Mutational analysis of an antibody Fv against a DUF6504 domain-containing protein

The target was a DUF6504 domain-containing protein from Candidatus Hakubella thermalkaliphila.

Target sequence: MSKLYHEPIEVEFTKDGFRSFRWRGNYYRIQRVCGLWRERHGWWAQEGEVERLHLRVEAHNQGIYDLYRDRTKGRWYLERIWD

Starting Fv, with VH and VL each numbered sequentially: VH: DVQLQESGPSLVKPSQTLSLTCSVTGDTDIFDIWSWIRKFPGNRLEYMGYVFLSSITFYNPSLKSRISITRDTSKNQYYLDLNSVTTEDTATYYCANDLLDYWGQGTLVTVSA VL: DIVLTQSPATLSVTPGNSVSLSCRASQSVGSNLHWYQQKSHESPRLLIKYASTRHSGIPSRFSGSGSGTDFTLSINSVETEDFGMYFCQQSRNQNYTFGGGTKLEIK

Here is the predicted structure of the unmutated complex.
């Protein structure tokens, strides 16, 4: 099961990959990236259509998190936490 | 507003490693995803995989034990290494972005004794 | 793997006439289906993205339709510069696949 959030996060990328994100004051170290995909979001609104880059990651606590970046200059969000 | 250019050998012997470089110029950022695609004789296209940042990759399962895609962000270059090639790997190799709307010109690599 | 089957394999047309090219997916790809043209000695050129959205700079005689498993590229009033290979490509998952292509040739 999962829980939706759509909340901004702070991310840390290095030359070695995706290191961590912070959400609600908590630090999540990335163990691995499980998936990567793009999605057309807002296609139903002509001026609002954007592409999102999605990542599914496993963090150090073994939790699975869906994150995305909006291409309109690059805020990252926590979309979903999986059980 | 991105230009890609493949470079590398045009002839490789069987069992060797095929190594190609894609040089990228233009309007890029670190969240770009860079892909390799090949076209066999007979017009069959095969997506080979991508690299995101320096360490997040996807490889086509048909190739995964033989393929490596890496990136040097300081040079705006990314690389294809395909190990243990056979004549079946003869193809035109393209680099492209992840949306496959910007492609390099392609480079023909022939695998022959 | 999601298999894309293009038909016909070859399509002969007199310039000025209209044609339709078919692409069928082995499982639903939603709208994640894109069309490319490749002329001899050139790289593939994106024509239609996300089933029906014309890419920037593509003439309006090209249009796309369909969703799920059944997709069509239409070319109204084919011009001599249009012949070459046409490929569909799916991006429903990260293991992108291409169709086998349709060769559009002059009749």
């Amino acid at each position: 099961m999962s829980k939706l959030y759509h909340e901004p996060i702070e991310v840390e990328f290095t030359k070695d990959g995706f290191r961590s994100f912070r959400w609600r004051g908590n630090y999540y170290r990335i163990q691995r990236v499980c998936g990567l995909w793009r999605e057309r979001h807002g296609w139903w609104a002509q001026e609002g259509e954007v592409e999102r880059l999605h990542l599914r990651v496993e963090a150090h606590n073994q939790g699975i998190y869906d994150l995305y970046r909006d291409r309109t200059k690059g805020r990252w969000y926590l979309e979903r936490i999986w059980d | 507003d991105v230009q890609l250019q493949e470079s590398g050998p045009s002839l490789v012997k069987p069992s060797q490693t095929l190594s190609l470089t894609c040089s990228v110029t233009g309007d890029t950022d670190i969240f770009d995803i860079w892909s390799w695609i090949r076209k066999f004789p007979g017009n069959r296209l095969e997506y080979m995989g991508y690299v995101f940042l320096s360490s997040i990759t996807f490889y086509n399962p048909s190739l995964k034990s033989r393929i490596s895609i890496t990136r040097d962000t300081s040079k705006n270059q990314y690389y294809l290494d395909l190990n243990s090639v056979t004549t079946e790997d003869t193809a035109t190799y393209y680099c492209a972005n992840d949306l496959l709307d910007y492609w390099g010109q392609g480079t023909l690599v022939t695998v022959s004794a | 793997d999601i298999v894309l089957t293009q038909s016909p394999a070859t399509l002969s047309v007199t310039p000025g006439n209209s044609v339709s090219l078919s692409c069928r997916a082995s499982q639903s790809v939603g709208s994640n289906l894109h069309w490319y043209q490749q002329k001899s000695h050139e790289s593939p050129r994106l024509l239609i993205k996300y089933a029906s959205t014309r890419h920037s700079g593509i003439p309006s005689r090209f249009s796309g339709s369909g969703s799920g498993t059944d997709f069509t590229l239409s070319i109204n009033s084919v011009e001599t510069e249009d012949f070459g290979m046409y490929f569909c490509q799916q991006s429903r998952n990260q293991n992108y696949t291409f169709g086998g292509g349709t060769k559009l040739e002059i009749k």

All structures were computer models, and every effect on binding was predicted from them rather than measured.

1. The first candidate combined VH I30→R, in CDR-H1, with VL N93→I, in CDR-L3. Neither original residue made lasting contact with the target. By the model's reckoning, the candidate was a far stronger binder than the starting design, and it became the incumbent. VH R30 only grazed target T72, and VL I93 made no consistent contact, but the pose shifted. VH D32 replaced VH D29 as the salt-bridge partner of target R69, VH F31 left target F13 and R69, and VH S55 gained contacts with target K15 and D16. The gain may have come from this reseating, and neither mutation could be credited alone.

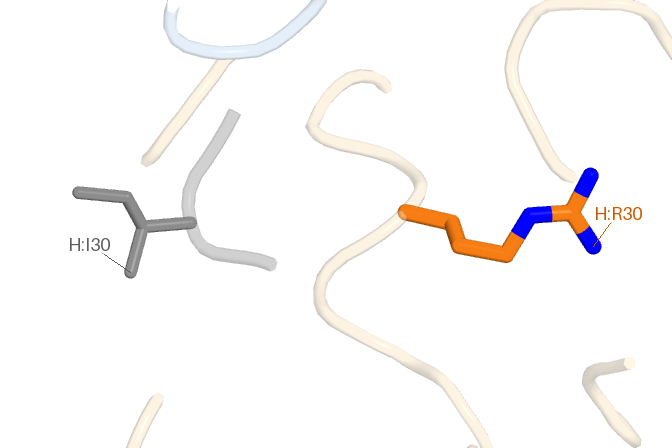
VH I30→R is shown with the old binder laid onto the new pose, the old side chain in gray and the new in orange; target residues, blue in the close-ups, are too distant to appear here. Here and below, any dashes link polar atoms that lie close in one sampled model; a bond that most other predictions lack is treated as absent in the text.

2. VL R92→S shortened a CDR-L3 side chain that lay against target W37. With serine in place, the target was predicted to be engaged less well than by the incumbent. Position 92 lost its contact, and VL N32 lost a hydrogen bond to the backbone of target R38. New salt bridges from VH D98 and D101 to target R71 did not compensate. Arginine can lie along an indole ring, which serine was probably too short to reach.

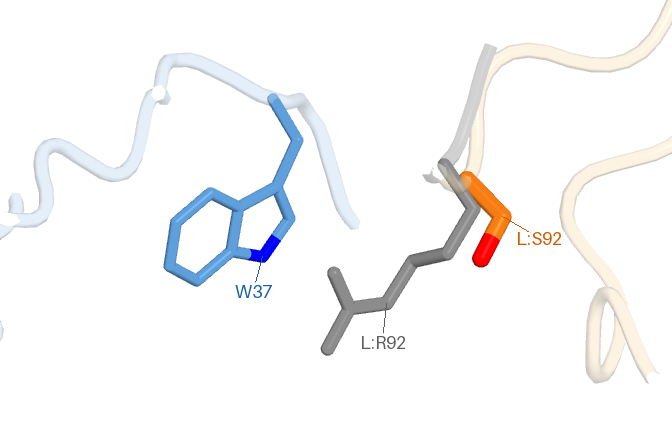
VL R92→S is shown with target W37.

3. VH S55→Y altered a CDR-H2 serine that rested against target D16 and hydrogen-bonded to the backbone of target K15 and G17. The predicted outcome was a decline in binding. The tyrosine touched target F13, T14, K15 and G17 but made neither hydrogen bond. A small polar residue apparently suited the exposed backbone of this loop better than a large ring.

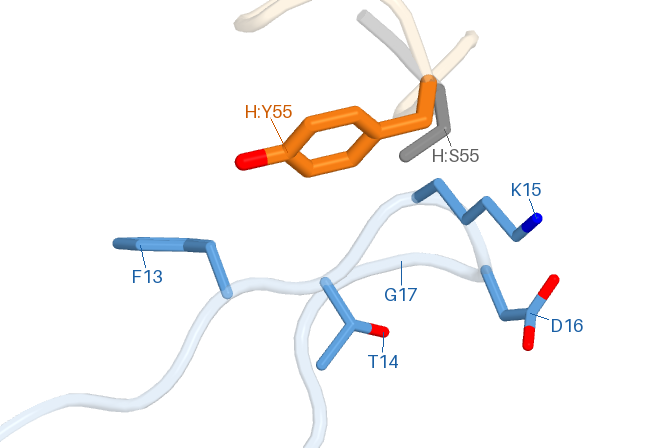
VH S55→Y is shown with target F13, T14, K15, D16 and G17.

4. VL S91→N replaced a CDR-L3 residue that only brushed target W37. Set against the incumbent, this candidate was computed to bind better, and the mutation was carried forward. The asparagine likewise only brushed W37, while VH L99 gained contact with target E51. An indirect effect on the neighbouring CDR-H3 was possible, but the contacts gave no clear explanation.

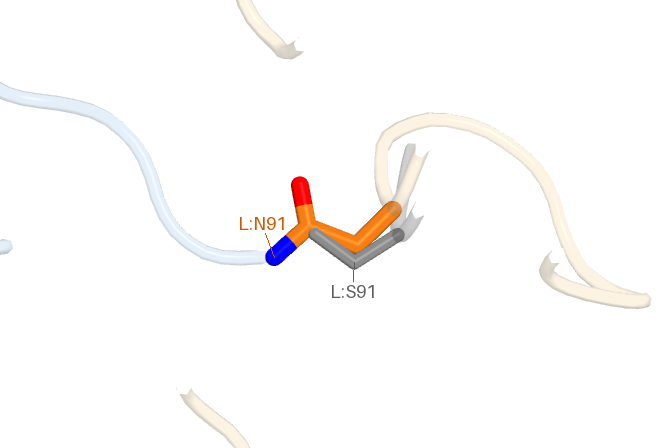
VL S91→N is shown, with no target residue near enough to be drawn.

5. VH D29→L removed the charge from a CDR-H1 residue that now formed a salt bridge with target K73. The model indicated that a large loss of binding would result. The leucine found no stable partner, the backbone hydrogen bond from VH R30 to target T72 disappeared, and VH L99 left target E51. The aspartate had probably helped hold CDR-H1 beside this basic loop of the target.

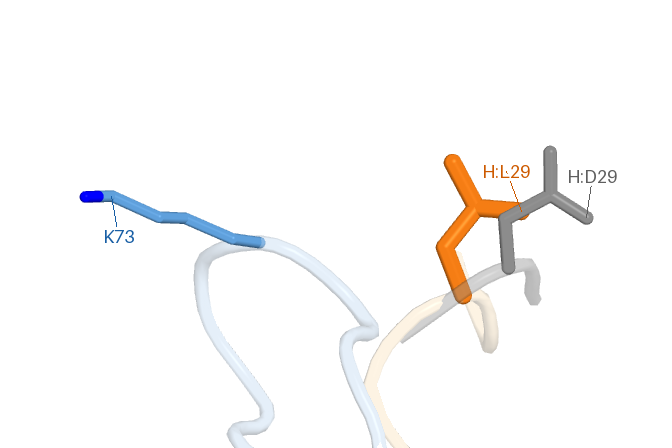
VH D29→L is shown with target K73.

6. VH I33→S changed a CDR-H1 residue nestled against target L36 and L53. As a result, predicted affinity was lost. The serine held neither leucine, VH F52 parted from target W76, and VH R30 lost its bond to target T72, although VL Y50 gained a hydrogen bond to target E51. A small polar group likely left this hydrophobic patch underfilled.

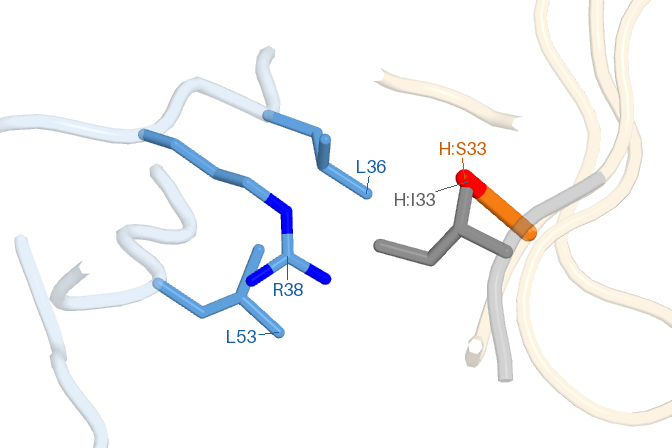
VH I33→S is shown with target L36, R38 and L53.

7. VH S55→Y was next made in the background containing VL N91, where the serine still touched target D16 and bonded to the backbone of target K15 and G17. The model judged this candidate a weaker binder than the incumbent. The ring lay against target F13, K15 and G17, again without the hydrogen bonds. The repetition supported the inference that added surface could not replace those bonds.

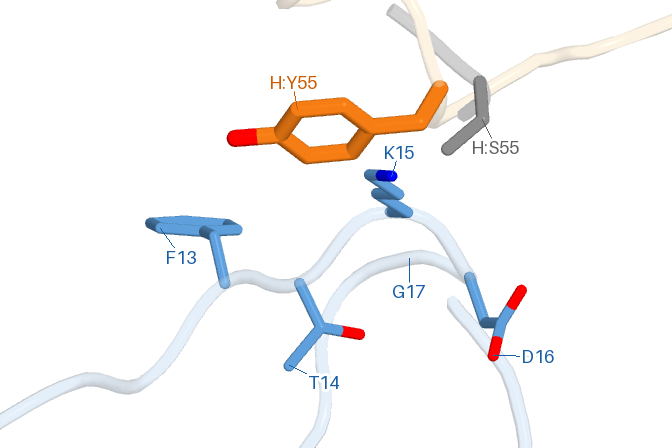
VH S55→Y, in the VL N91 background, is shown with target F13, T14, K15, D16 and G17.

8. VH I56→Y enlarged a CDR-H2 residue seated among target F13, G17, F18 and V33. With tyrosine in place, modelled engagement of the target was far worse. Only the V33 contact survived. VH S55 also lost its bonds to the target backbone, and VH F52 left target W76. The ring seemed too bulky for the site and may have dislodged its neighbours.

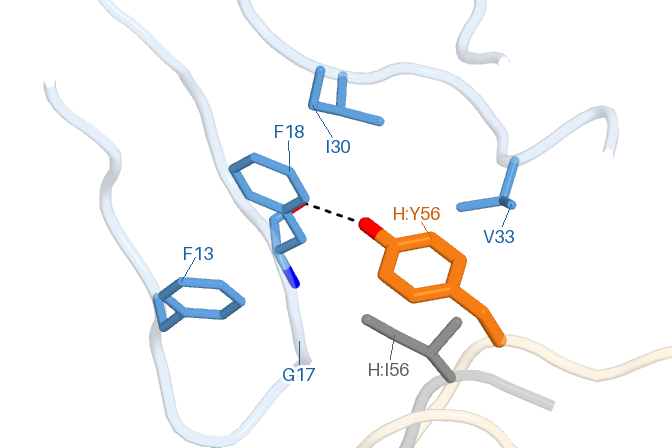
VH I56→Y is shown with target F13, G17, F18, I30 and V33.

9. Two mutations were made together: VH D32→N, at the salt bridge to target R69, and VH I56→L, at the site formed by target F13, G17, F18 and V33. The predicted outcome was a steep decline. VH N32 merely skimmed target R38, VH L56 retained only V33, and VH S55 lost its bond to target K15. Both the missing charge and the altered branching were plausible causes, and their effects could not be separated.

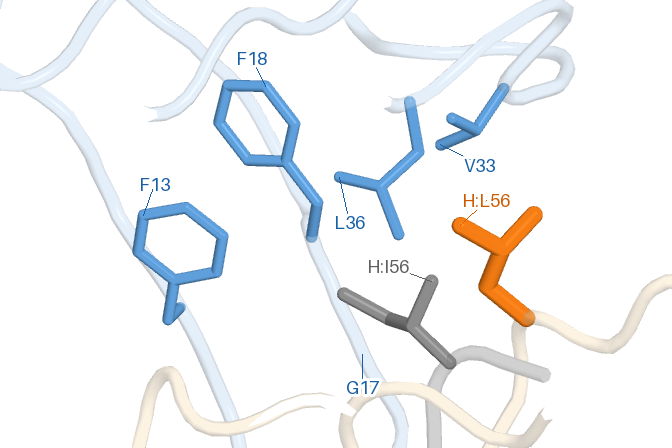
VH I56→L is shown with target F13, G17, F18, V33 and L36.

10. VH Y50→I replaced a CDR-H2 aromatic residue that leaned on target L36. The computed comparison favoured the candidate, which became the incumbent. The isoleucine itself hardly reached L36, but VH F58 now lay along target V33, C34 and G35. Removing the tyrosine may have given that phenylalanine room to settle onto the target strand.

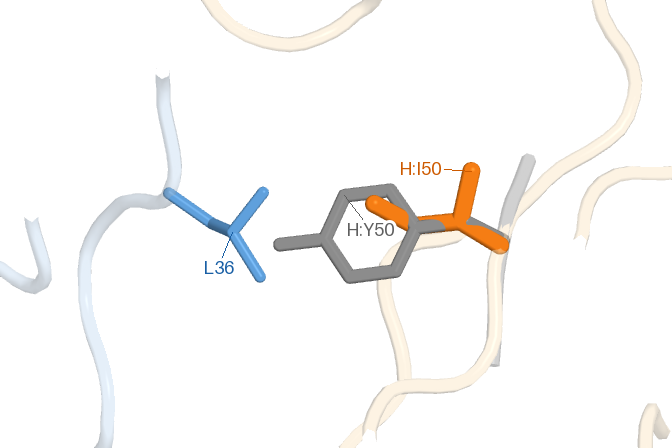
VH Y50→I is shown with target L36.

11. VH F52→Y was paired with VH I56→L. The phenylalanine had contacted target F13, L36, L53, L55 and W76, and the isoleucine target F13, G17, F18 and V33. Together, the mutations were expected to weaken binding. VH Y52 kept its partners except L55, whereas VH L56 touched only V33 and L55. VH S55 exchanged its bond to target K15 for one to T14. A hydroxyl may have been unwelcome in so nonpolar a pocket, but the leucine could equally have been responsible.

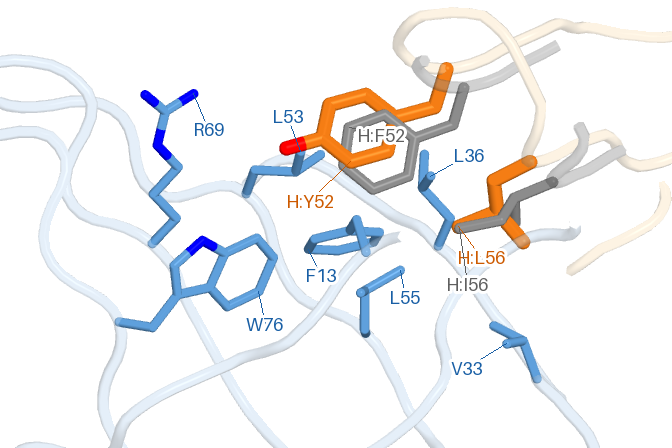
VH F52→Y and I56→L are shown with target F13, V33, L36, L53, L55, R69 and W76.

12. VH F52→I and VL Y50→T together replaced two aromatic residues. The first filled the pocket of target F13, L36, L53, L55 and W76; the second, in CDR-L2, lay against target R40 and E51 and hydrogen-bonded to E51. Predicted affinity fell sharply. The model could not place the binder reliably, so no new contacts could be read. Shrinking both side chains may have removed too much anchorage, though the share of each was unknown.

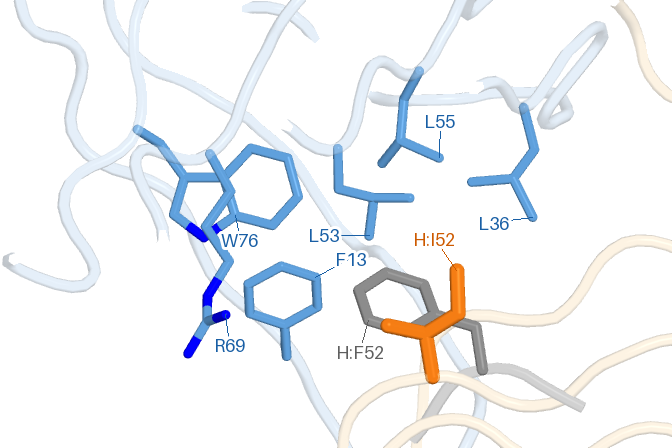
VH F52→I is shown with target F13, L36, L53, L55, R69 and W76.

13. VH I56→Y was revisited in the background containing VH I50, where the isoleucine still met target F13, G17, F18 and V33. By the model's estimate, the candidate was a much weaker binder than the incumbent. This time the tyrosine kept G17, F18 and V33 and even hydrogen-bonded to the F18 backbone. However, both it and VH F52 lost target F13, and VH S55 lost its bond to target K15. Every replacement of VH I56 had cost that position its F13 contact and disturbed the K15 bond, suggesting that the precise shape of isoleucine mattered.

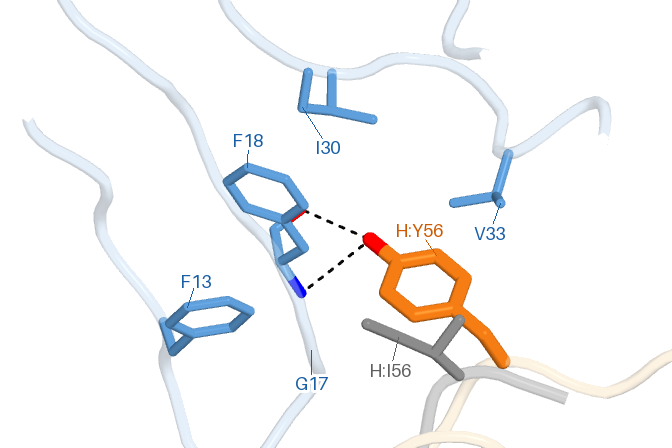
VH I56→Y, in the VH I50 background, is shown with target F13, G17, F18, I30 and V33.

14. VL N91→L put a nonpolar side chain of similar size in place of the asparagine that brushed target W37. With leucine present, the target was predicted to be engaged less well. The leucine made only glancing contact with target W37 and R38. VL R92 gained a salt bridge to target E39, but VL Q94 lost its hydrogen bond to the backbone of target L36. Since asparagine had outperformed both serine and leucine, a medium-sized polar residue may have supported CDR-L3 best.

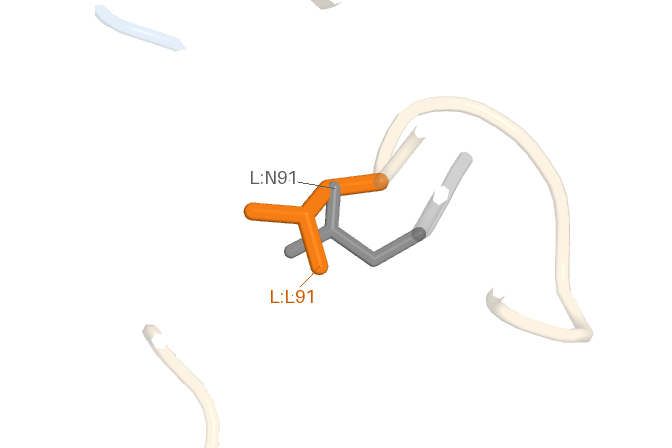
VL N91→L is shown, with no target residue near enough to be drawn.

15. VL Y50→R introduced a positive charge where the tyrosine lay against target R40 and E51 and hydrogen-bonded to E51. The computed outcome was a large decline in binding. The arginine formed no persistent contact, even with the acidic E51. VL S31 and N32 picked up hydrogen bonds to target R40 and E51, respectively, but VH I33 left target L36 and VH F52 left target F13. Loss of the flat ring, perhaps with repulsion from R40, seemed to unsettle the wider interface.

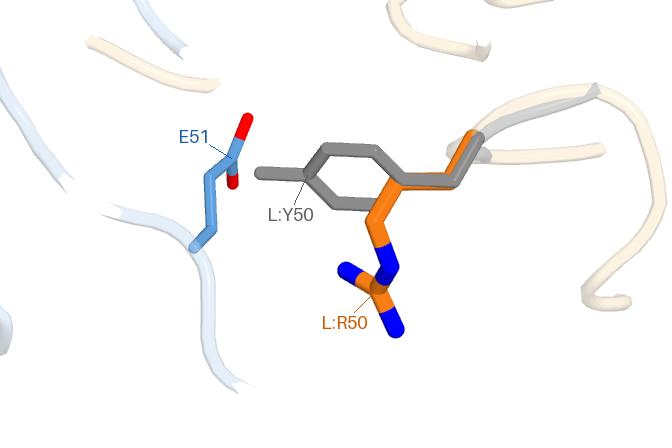
VL Y50→R is shown with target E51, the old binder being laid onto the new pose.

16. VH F58→L, at a CDR-H2 residue spanning target V33, C34, G35 and L36, was combined with VL R92→V, at the contact with target W37. Relative to the incumbent, the candidate was predicted to bind far worse. VH L58 kept the same partners, whereas VL V92 lost W37. VL I93 took up that contact, and VL Q94 moved against target C34 and G35, losing its bond to the L36 backbone. The earlier serine result made position 92 a likely contributor, but a cost from the smaller VH L58 could not be excluded.

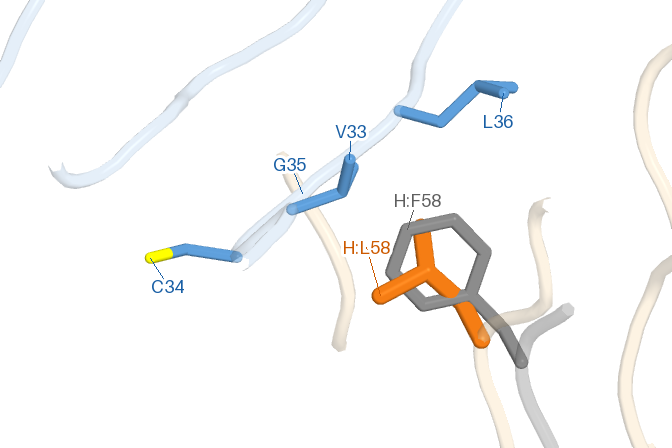
VH F58→L is shown with target V33, C34, G35 and L36.

The best design overall was candidate 10, which carried VH I30→R and Y50→I with VL S91→N and N93→I. Its interface was modelled with confidence, and it was predicted to bind far better than the starting design.

Final Fv: VH: DVQLQESGPSLVKPSQTLSLTCSVTGDTDRFDIWSWIRKFPGNRLEYMGIVFLSSITFYNPSLKSRISITRDTSKNQYYLDLNSVTTEDTATYYCANDLLDYWGQGTLVTVSA VL: DIVLTQSPATLSVTPGNSVSLSCRASQSVGSNLHWYQQKSHESPRLLIKYASTRHSGIPSRFSGSGSGTDFTLSINSVETEDFGMYFCQQNRIQNYTFGGGTKLEIK

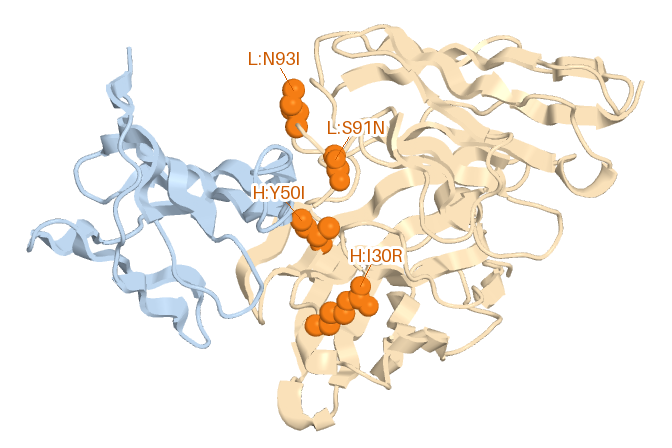
The final complex is shown with the target in pale blue, the binder in pale orange and the side chains that differ from the start as orange spheres.

Taken together, the predictions favoured a closely fitted hydrophobic core: VH I33 against target L36 and L53, VH F52 in the pocket extending to target F13, L55 and W76, VH I56 between target F13 and V33, and VH F58 along target V33 to L36. The evidence for the two phenylalanines was less direct, since they were changed only in paired mutations. The smaller isoleucine was preferred to tyrosine at VH 50, apparently leaving room for VH F58.

Around this core, the predictions favoured a small hydrogen-bonding residue at VH 55 for the target's K15 to G17 backbone, and an acidic residue at VH 29 near target K73. The final model also paired VH D32 with target R69 and VH D98 with target R38, although neither was tested alone. In the light chain, the preferences were tyrosine at VL 50 against target R40 and E51, a long arginine at VL 92 against target W37, and asparagine at VL 91. VH R30 and VL I93 were supported only as a pair. The predictions argued against tyrosine at VH 55 or 56, a small polar residue at VH 33, leucine at VH 29 or VL 91, a short side chain at VL 92, and arginine at VL 50.